A tyrosine on a strand of the target, an AraC effector-binding domain-containing protein from the Sinorhizobium/Ensifer group, offered the binder both an aromatic surface and a hydrogen bond. Several phenylalanines and a few charged residues shared the site.

Target sequence: MDAIYEIAERPAQRITGRLWDGTFVEAADGAIHRLIAETQEHRRRTHPRDHAALIGLSWNARPEGFSYLIGYVGEDRATFAAPEHMDLPAMRFATTMHHPEGGDVFVQYRKMFDWIAAAGYAVDTTHLHYREEYEAGFVSPSASSLRLMVPIR

Starting minibinder: MKRKIVTRVKITDTLFVDIIYLDEDITDEKVERAMDYIDLMLQPFVKYLRKAGNTVTVRITAEPVN

The predicted pose of the binder on its target:
């Protein structure tokens, strides 16, 4: 089944959460997925009625690794002991829903970059490299769907 | 087994960027996944350079260390 690519907008917003800054090998070892799971578990304990989607933001790519923030939209949430935040302007994204039966998420991203170029858009890395949105029940890309978002102009 | 991941970004015939990462106990599966992350995170940079008219080649390898 072919993926459906489209344009989405997100308003100016603050994302508040936990910052991770690590290596590509640490990410390959599952560091990002563990961070997501820990964040969901902590939320269930401290705010059991909160089912808001988790937002993952990636940026600051460098030779050994990158930066990642996992969090929620908003600013007055007492979910995190030492919260970090990123203030994003209103942004446009190329986006698709990735499903586990659709194969490897990295392959999906390559196809998305091809679609962006074919549709006449340009990737815009001014504020971040990638945004991902995870439903409350998200486990992993191999078991759960997630929304992939690449900033464009 | 101690291995290094070498990412070589060739932008011109004379300009290379070698990125070397060292890990003692990395498995083949972890090496492959790390290469996927590196490839993904370099995509915006590579695309920008190609749009500017450069020929960009990226090679990622895992090599044993003595």
């Amino acid at each position: 089944m072919d993926a459906i690519y489209e344009i989405a907008e997100r308003p100016a917003q603050r994302i508040t959460g936990r910052l991770w800054d690590g290596t590509f090998v640490e990410a390959a070892d599952g560091a990002i997925h563990r961070l997501i799971a820990e964040t969901q578990e902590h939320r269930r304990r401290t705010h059991p009625r909160d089912h808001a989607a988790l937002i993952g933001l990636s940026w600051n790519a460098r030779p050994e690794g990158f930066s990642y923030l996992i969090g929620y939209v908003g600013e007055d949430r007492a979910t995190f002991a030492a919260p970090e935040h990123m203030d994003l302007p209103a942004m446009r994204f190329a986006t698709t829903m990735h499903h586990p039966e659709g194969g490897d998420v990295f392959v999906q991203y390559r196809k998305m970059f091809d679609w962006i170029a074919a549709a006449g858009y340009a990737v815009d890395t001014t504020h971040l490299h990638y945004r991902e949105e995870y439903e409350a029940g998200f486990v992993s890309p191999s078991a759960s769907s997630l929304r992939l978002m690449v900033p464009i102009r | 087994m101690k291995r290094k991941i070498v990412t070589r970004v060739k932008i011109t015939d004379t300009l290379f960027v070698d990125i070397i990462y060292l890990d003692e106990d990395i498995t083949d599966e972890k090496v492959e996944r790390a290469m996927d992350y590196i490839d993904l995170m370099l995509q915006p940079f590579v695309k920008y350079l190609r749009k500017a008219g450069n020929t960009v080649t990226v090679r990622i390898t895992a090599e044993p260390v003595n």

That tyrosine was Y130, and the 66-residue binder met it and most of the site through one helix. Every structure here was computed, and every verdict on binding came from a prediction rather than a measurement. Each mutation was made on the working design, meaning the best variant up to that point.

## Step 1: K30→H

K30→H left predicted binding about the same and was not kept. The lysine, on the binder's helix, had formed a salt bridge with target D29. Histidine hydrogen-bonded to D29 instead and also touched target A28, apparently an even trade.

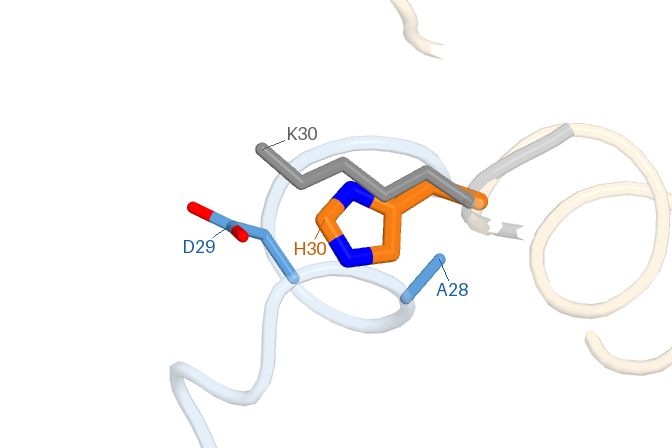
K30→H beside target A28 and D29, with the old side chain gray, the new one orange and the target's residues blue. In every panel, a dashed line is a polar contact in that particular model; some don't hold up in repeat predictions, and the text doesn't count them.

## Step 2: K2→R

The calculation was indifferent to K2→R, so lysine stayed. Neither side chain made lasting contact with the target from this binder loop. Elsewhere, binder Y21 stopped resting against target T23, at no evident cost.

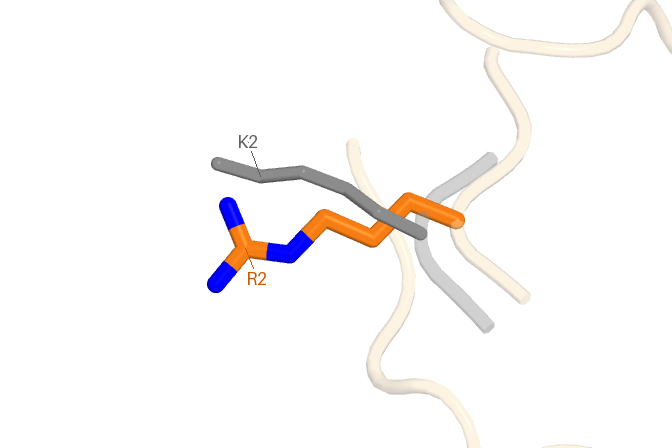
K2→R, with no target residue near enough to draw.

## Step 3: R33→K

Predicted affinity hardly moved with R33→K, and arginine was retained. From the helix, it had touched target A28 and F106 and formed a salt bridge with D104. Lysine preserved the charge, but this variant could not be placed reliably, so its contacts were unknown.

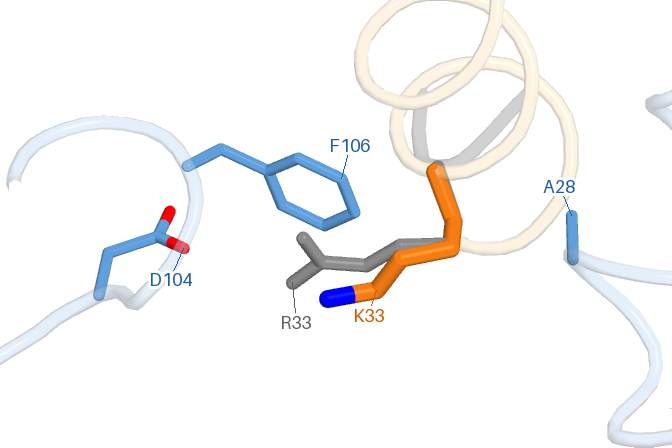
R33→K with target A28, D104 and F106.

## Step 4: Y48→I

Y48→I made predicted binding much stronger and entered the working design. The tyrosine, late in the helix, had no consistent partner, whereas isoleucine lay against target T125. Binder F45 also gained target H129, while binder P44 lost T125. The compact, branched side chain probably let this end of the helix settle better against the target.

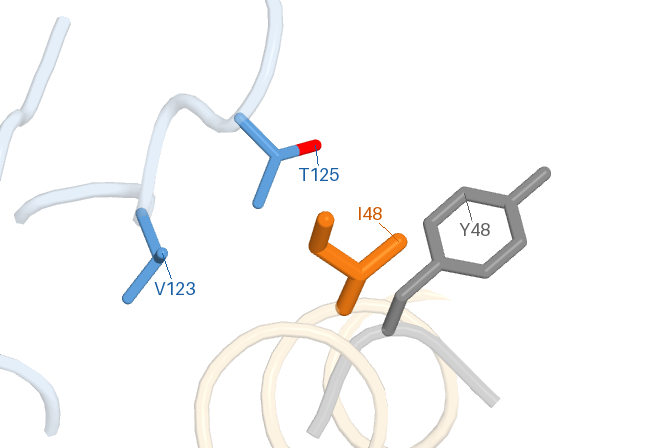
Y48→I with target V123 and T125.

## Step 5: R33→V

R33→V was neither favored nor disfavored by the calculation and was set aside. Valine still touched target A28 but no longer reached F106, suggesting that a long side chain here contributed little.

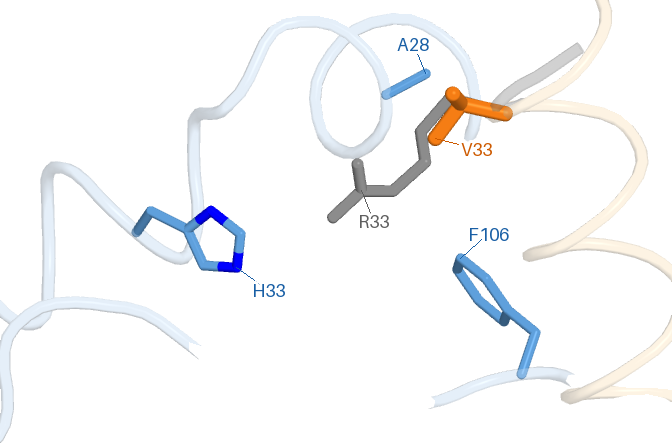
R33→V near target A28, H33 and F106.

## Step 6: K47→A

K47→A was predicted to stabilize the complex and was carried forward. Alanine kept this helix position's contact with target F113 and added V123. A turn further on, binder K51 gained a hydrogen bond to the backbone of target G120 and a contact with Y121. Trimming a long, charged side chain may have let the helix approach this nonpolar patch more closely.

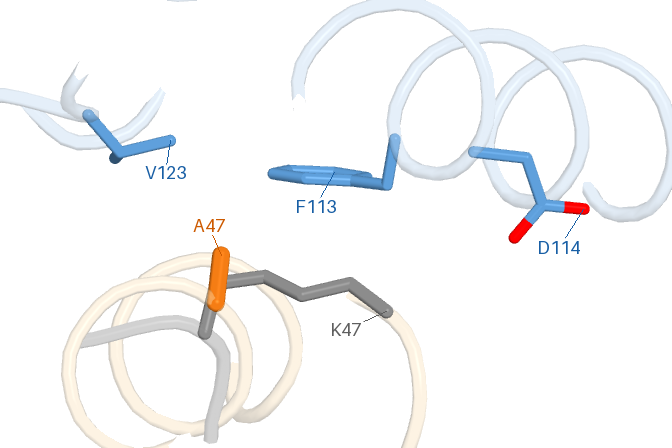
K47→A with target F113, D114 and V123.

## Step 7: L40→V

With L40→V, predicted affinity was essentially unchanged, and leucine stayed. In the middle of the helix, it had leaned on target F106, Y109 and Y130. The shorter valine gave up Y109 but held the other rings and the backbone hydrogen bond to Y130, which seemed to suffice.

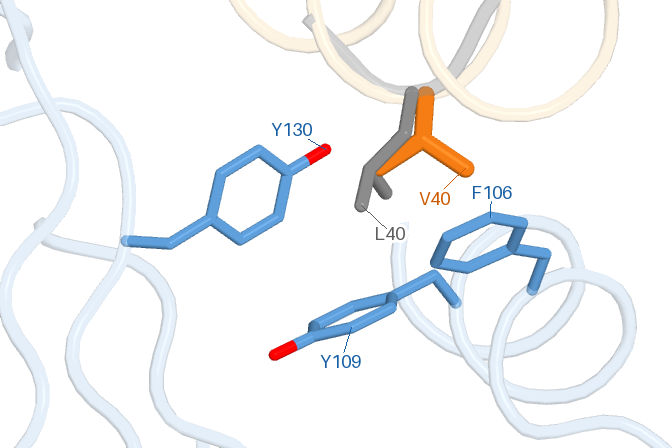
L40→V among target F106, Y109 and Y130.

## Step 8: K2→R

Tried on the updated working design, K2→R again made no real difference to predicted binding and was dropped. The loop residue still had no regular partner on the target. Binder M41 lost contact with target S58, without apparent consequence.

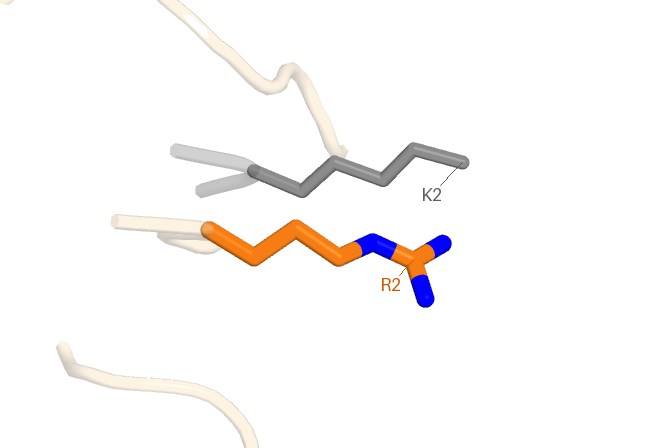
K2→R, with the target too distant for any of its residues to appear.

## Step 9: P44→L

Predicted affinity was lower with P44→L, so proline remained in the helix. Leucine kept the contacts with target F113 and Y130 and added T125 and H129. However, binder M41 lost target S58 and H129, and binder F45 lost T125. The larger side chain may have won its contacts by displacing its neighbors.

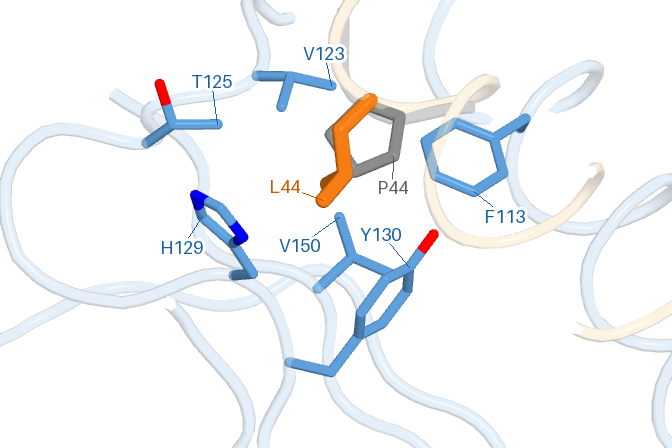
P44→L amid target F113, V123, T125, H129, Y130 and V150.

## Step 10: R33→W

R33→W was expected neither to enhance nor to reduce affinity, and was not adopted. Tryptophan kept target A28 and F106, added target H33 and gave up the salt bridge to D104. With lysine and valine also tolerated, neither charge nor size seemed decisive at binder position 33.

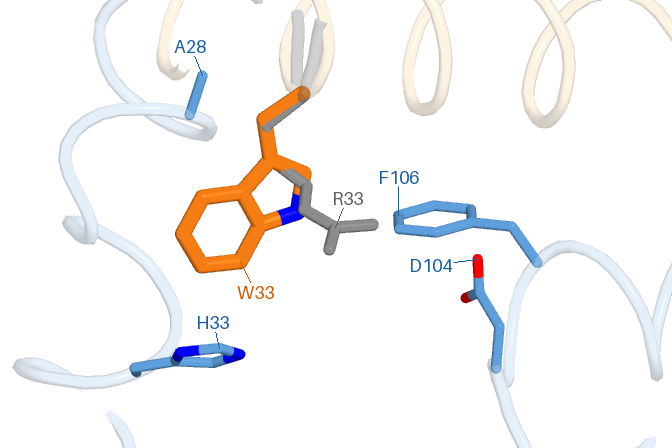
Binder R33→W with target A28, H33, D104 and F106.

## Step 11: Y37→F

Predicted binding held level after Y37→F, and tyrosine was kept. Both rings reached from the helix to target A27, A28, F66 and F106, and phenylalanine also met F24. The ring appeared to do the work, with the hydroxyl dispensable.

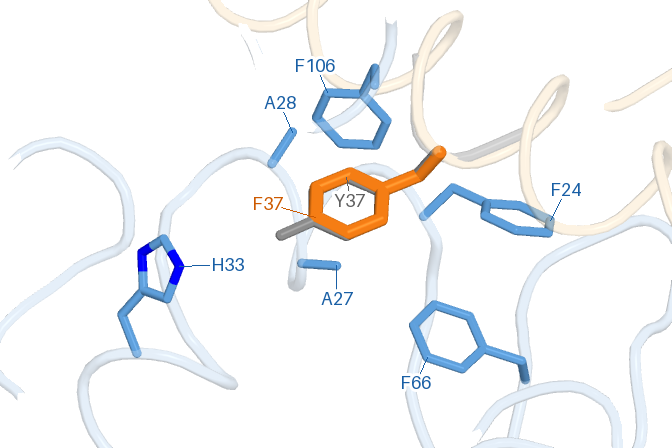
Y37→F with target F24, A27, A28, H33, F66 and F106.

## Step 12: L40→K

L40→K had no clear effect on the predicted stability of the complex and was not carried forward. Lysine preserved leucine's contacts with target F106, Y109 and Y130, including the backbone hydrogen bond, and added a salt bridge to E132. Its methylene groups presumably stood in for leucine, while the cost of partly burying a charge may have offset the new pairing.

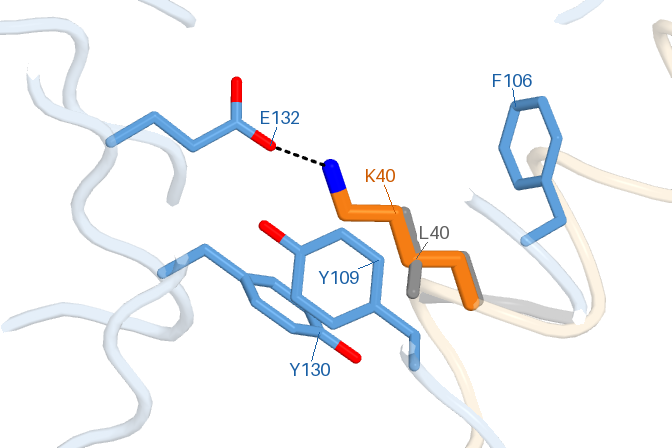
L40→K beside target F106, Y109, Y130 and E132.

## Step 13: A34→T

A34→T was expected to enhance affinity greatly, and it joined the working design. Early in the helix, alanine had touched only target V25, while threonine reached F24 as well. Its slightly larger, branched side chain plausibly filled a gap beside that ring, which binder I38 and M41 also contacted.

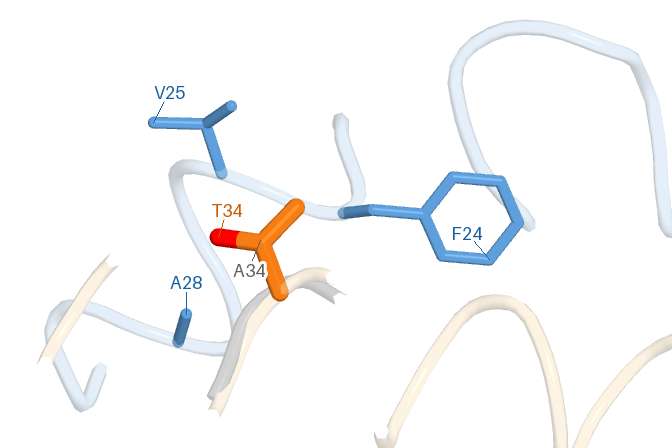
A34→T with target F24, V25 and A28.

## Step 14: Q43→R

The calculation disfavored Q43→R, leaving glutamine in place. Both side chains extended from the helix against target R110 and F113, but arginine brought a positive charge close to R110. A neutral polar group probably suited that spot better.

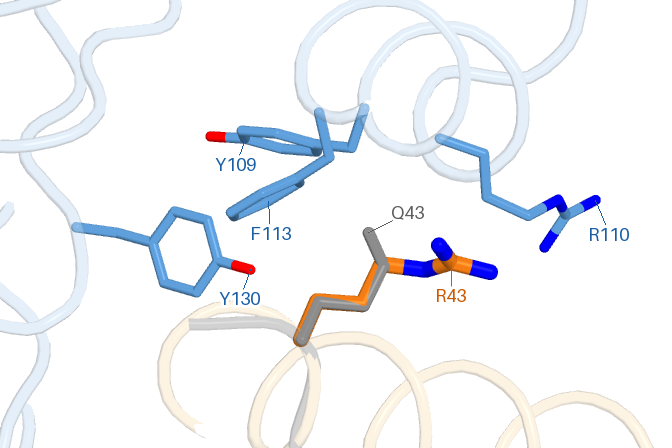
Q43→R near target Y109, R110, F113 and Y130.

## Step 15: D18→M

D18→M gave about the same predicted affinity and was passed over. On the binder's second strand, aspartate and methionine each touched target P63. The more hydrophobic side chain found no additional partner.

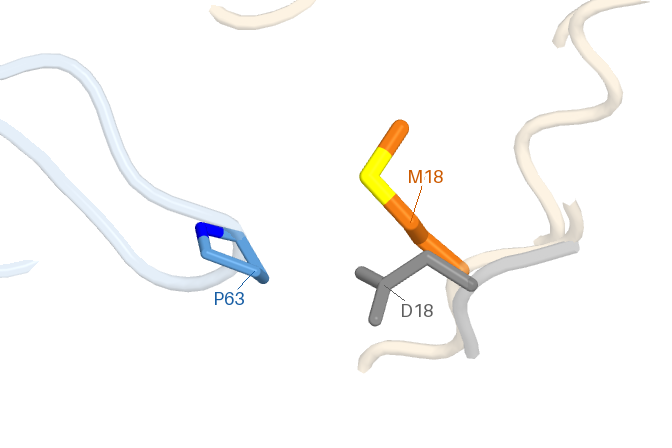
D18→M next to target P63.

## Step 16: P44→A

P44→A was predicted to destabilize the complex severely and was rejected. Alanine held target F113 but lost Y130, and binder M41 lost target H129. New contacts from binder I19 and Y21, to target P63 and V25 respectively, did not compensate. Since leucine and alanine both fell short, proline's particular shape, or its effect on the helix, probably mattered.

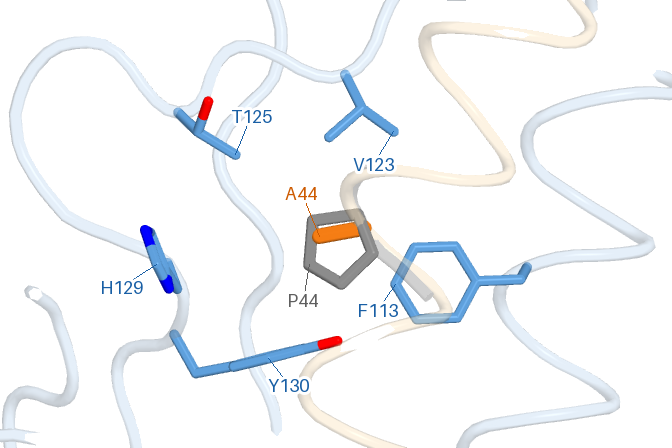
P44→A with target F113, V123, T125, H129 and Y130.

## Step 17: L40→Y

Predicted binding was weaker with L40→Y, so leucine stayed. Tyrosine retained all of leucine's contacts and added a hydrogen bond to target S58. Binder I19, Y21 and I26 also picked up target P63, E64 and V25, respectively. These gains did not explain the result, although the tolerance for valine and flexible lysine suggested that a rigid ring was too bulky.

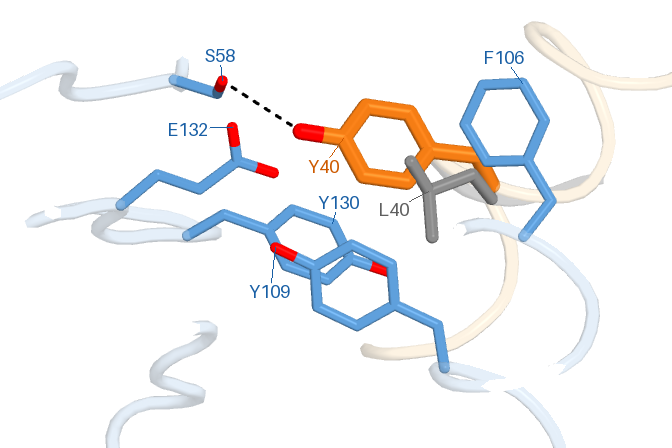
L40→Y among target S58, F106, Y109, Y130 and E132.

## Step 18: Q43→L

Q43→L was expected to reduce affinity sharply and was discarded. Leucine kept target R110 and F113 and added Y109, while binder M41 lost target H129. As arginine had also fared worse, glutamine's uncharged amide may have been the better neighbor for R110, though the contacts alone did not account for so large a drop.

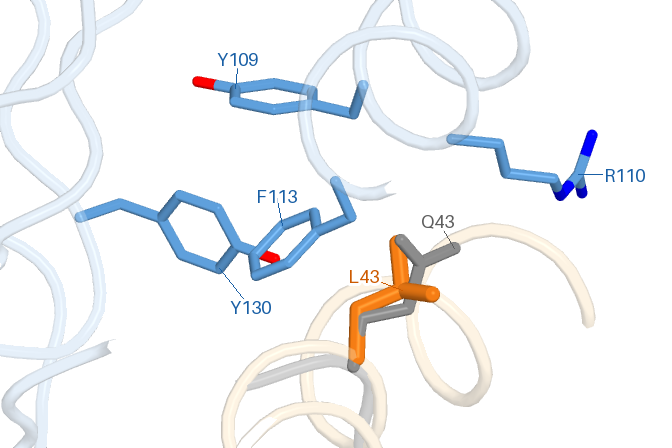
Q43→L with target Y109, R110, F113 and Y130.

## The final design and the target's preferences

The best variant overall was A34→T + K47→A + Y48→I, with much stronger predicted binding than the start and a confidently modelled interface.

Final sequence: MKRKIVTRVKITDTLFVDIIYLDEDITDEKVERTMDYIDLMLQPFVAILRKAGNTVTVRITAEPVN

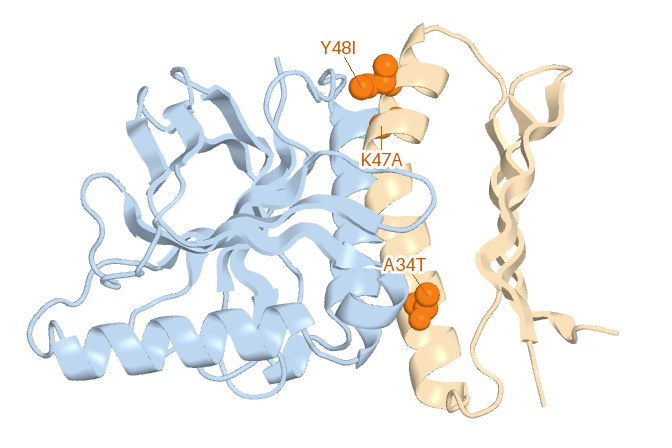
The whole final complex, with the target pale blue, the binder pale orange and the side chains changed by A34→T + K47→A + Y48→I as orange spheres.

The predictions favored a helix presenting a largely nonpolar face to the target's aromatic residues. Binder Y37, I38, L40, M41 and P44 formed its center, although I38 and M41 were never varied. Position 37 accepted tyrosine or phenylalanine, position 40 accepted leucine, valine or lysine, and position 44 did best as proline.

Around that center, the calculation preferred modest side chains: threonine at 34 against target F24 and V25, alanine at 47 against F113 and V123, and isoleucine at 48 against V123 and T125. Neutral, polar glutamine was favored at 43, beside target R110. The substitutions tried at binder positions 2, 18, 30 and 33 made little predicted difference.

The predictions argued against tyrosine at 40 or 48, lysine at 47, arginine or leucine at 43, and leucine or alanine at 44. Several disfavored variants separated binder M41 from target H129, which made that contact worth watching. Overall, the calculation favored side chains that fitted their own space without disturbing the rest of the helix's contacts.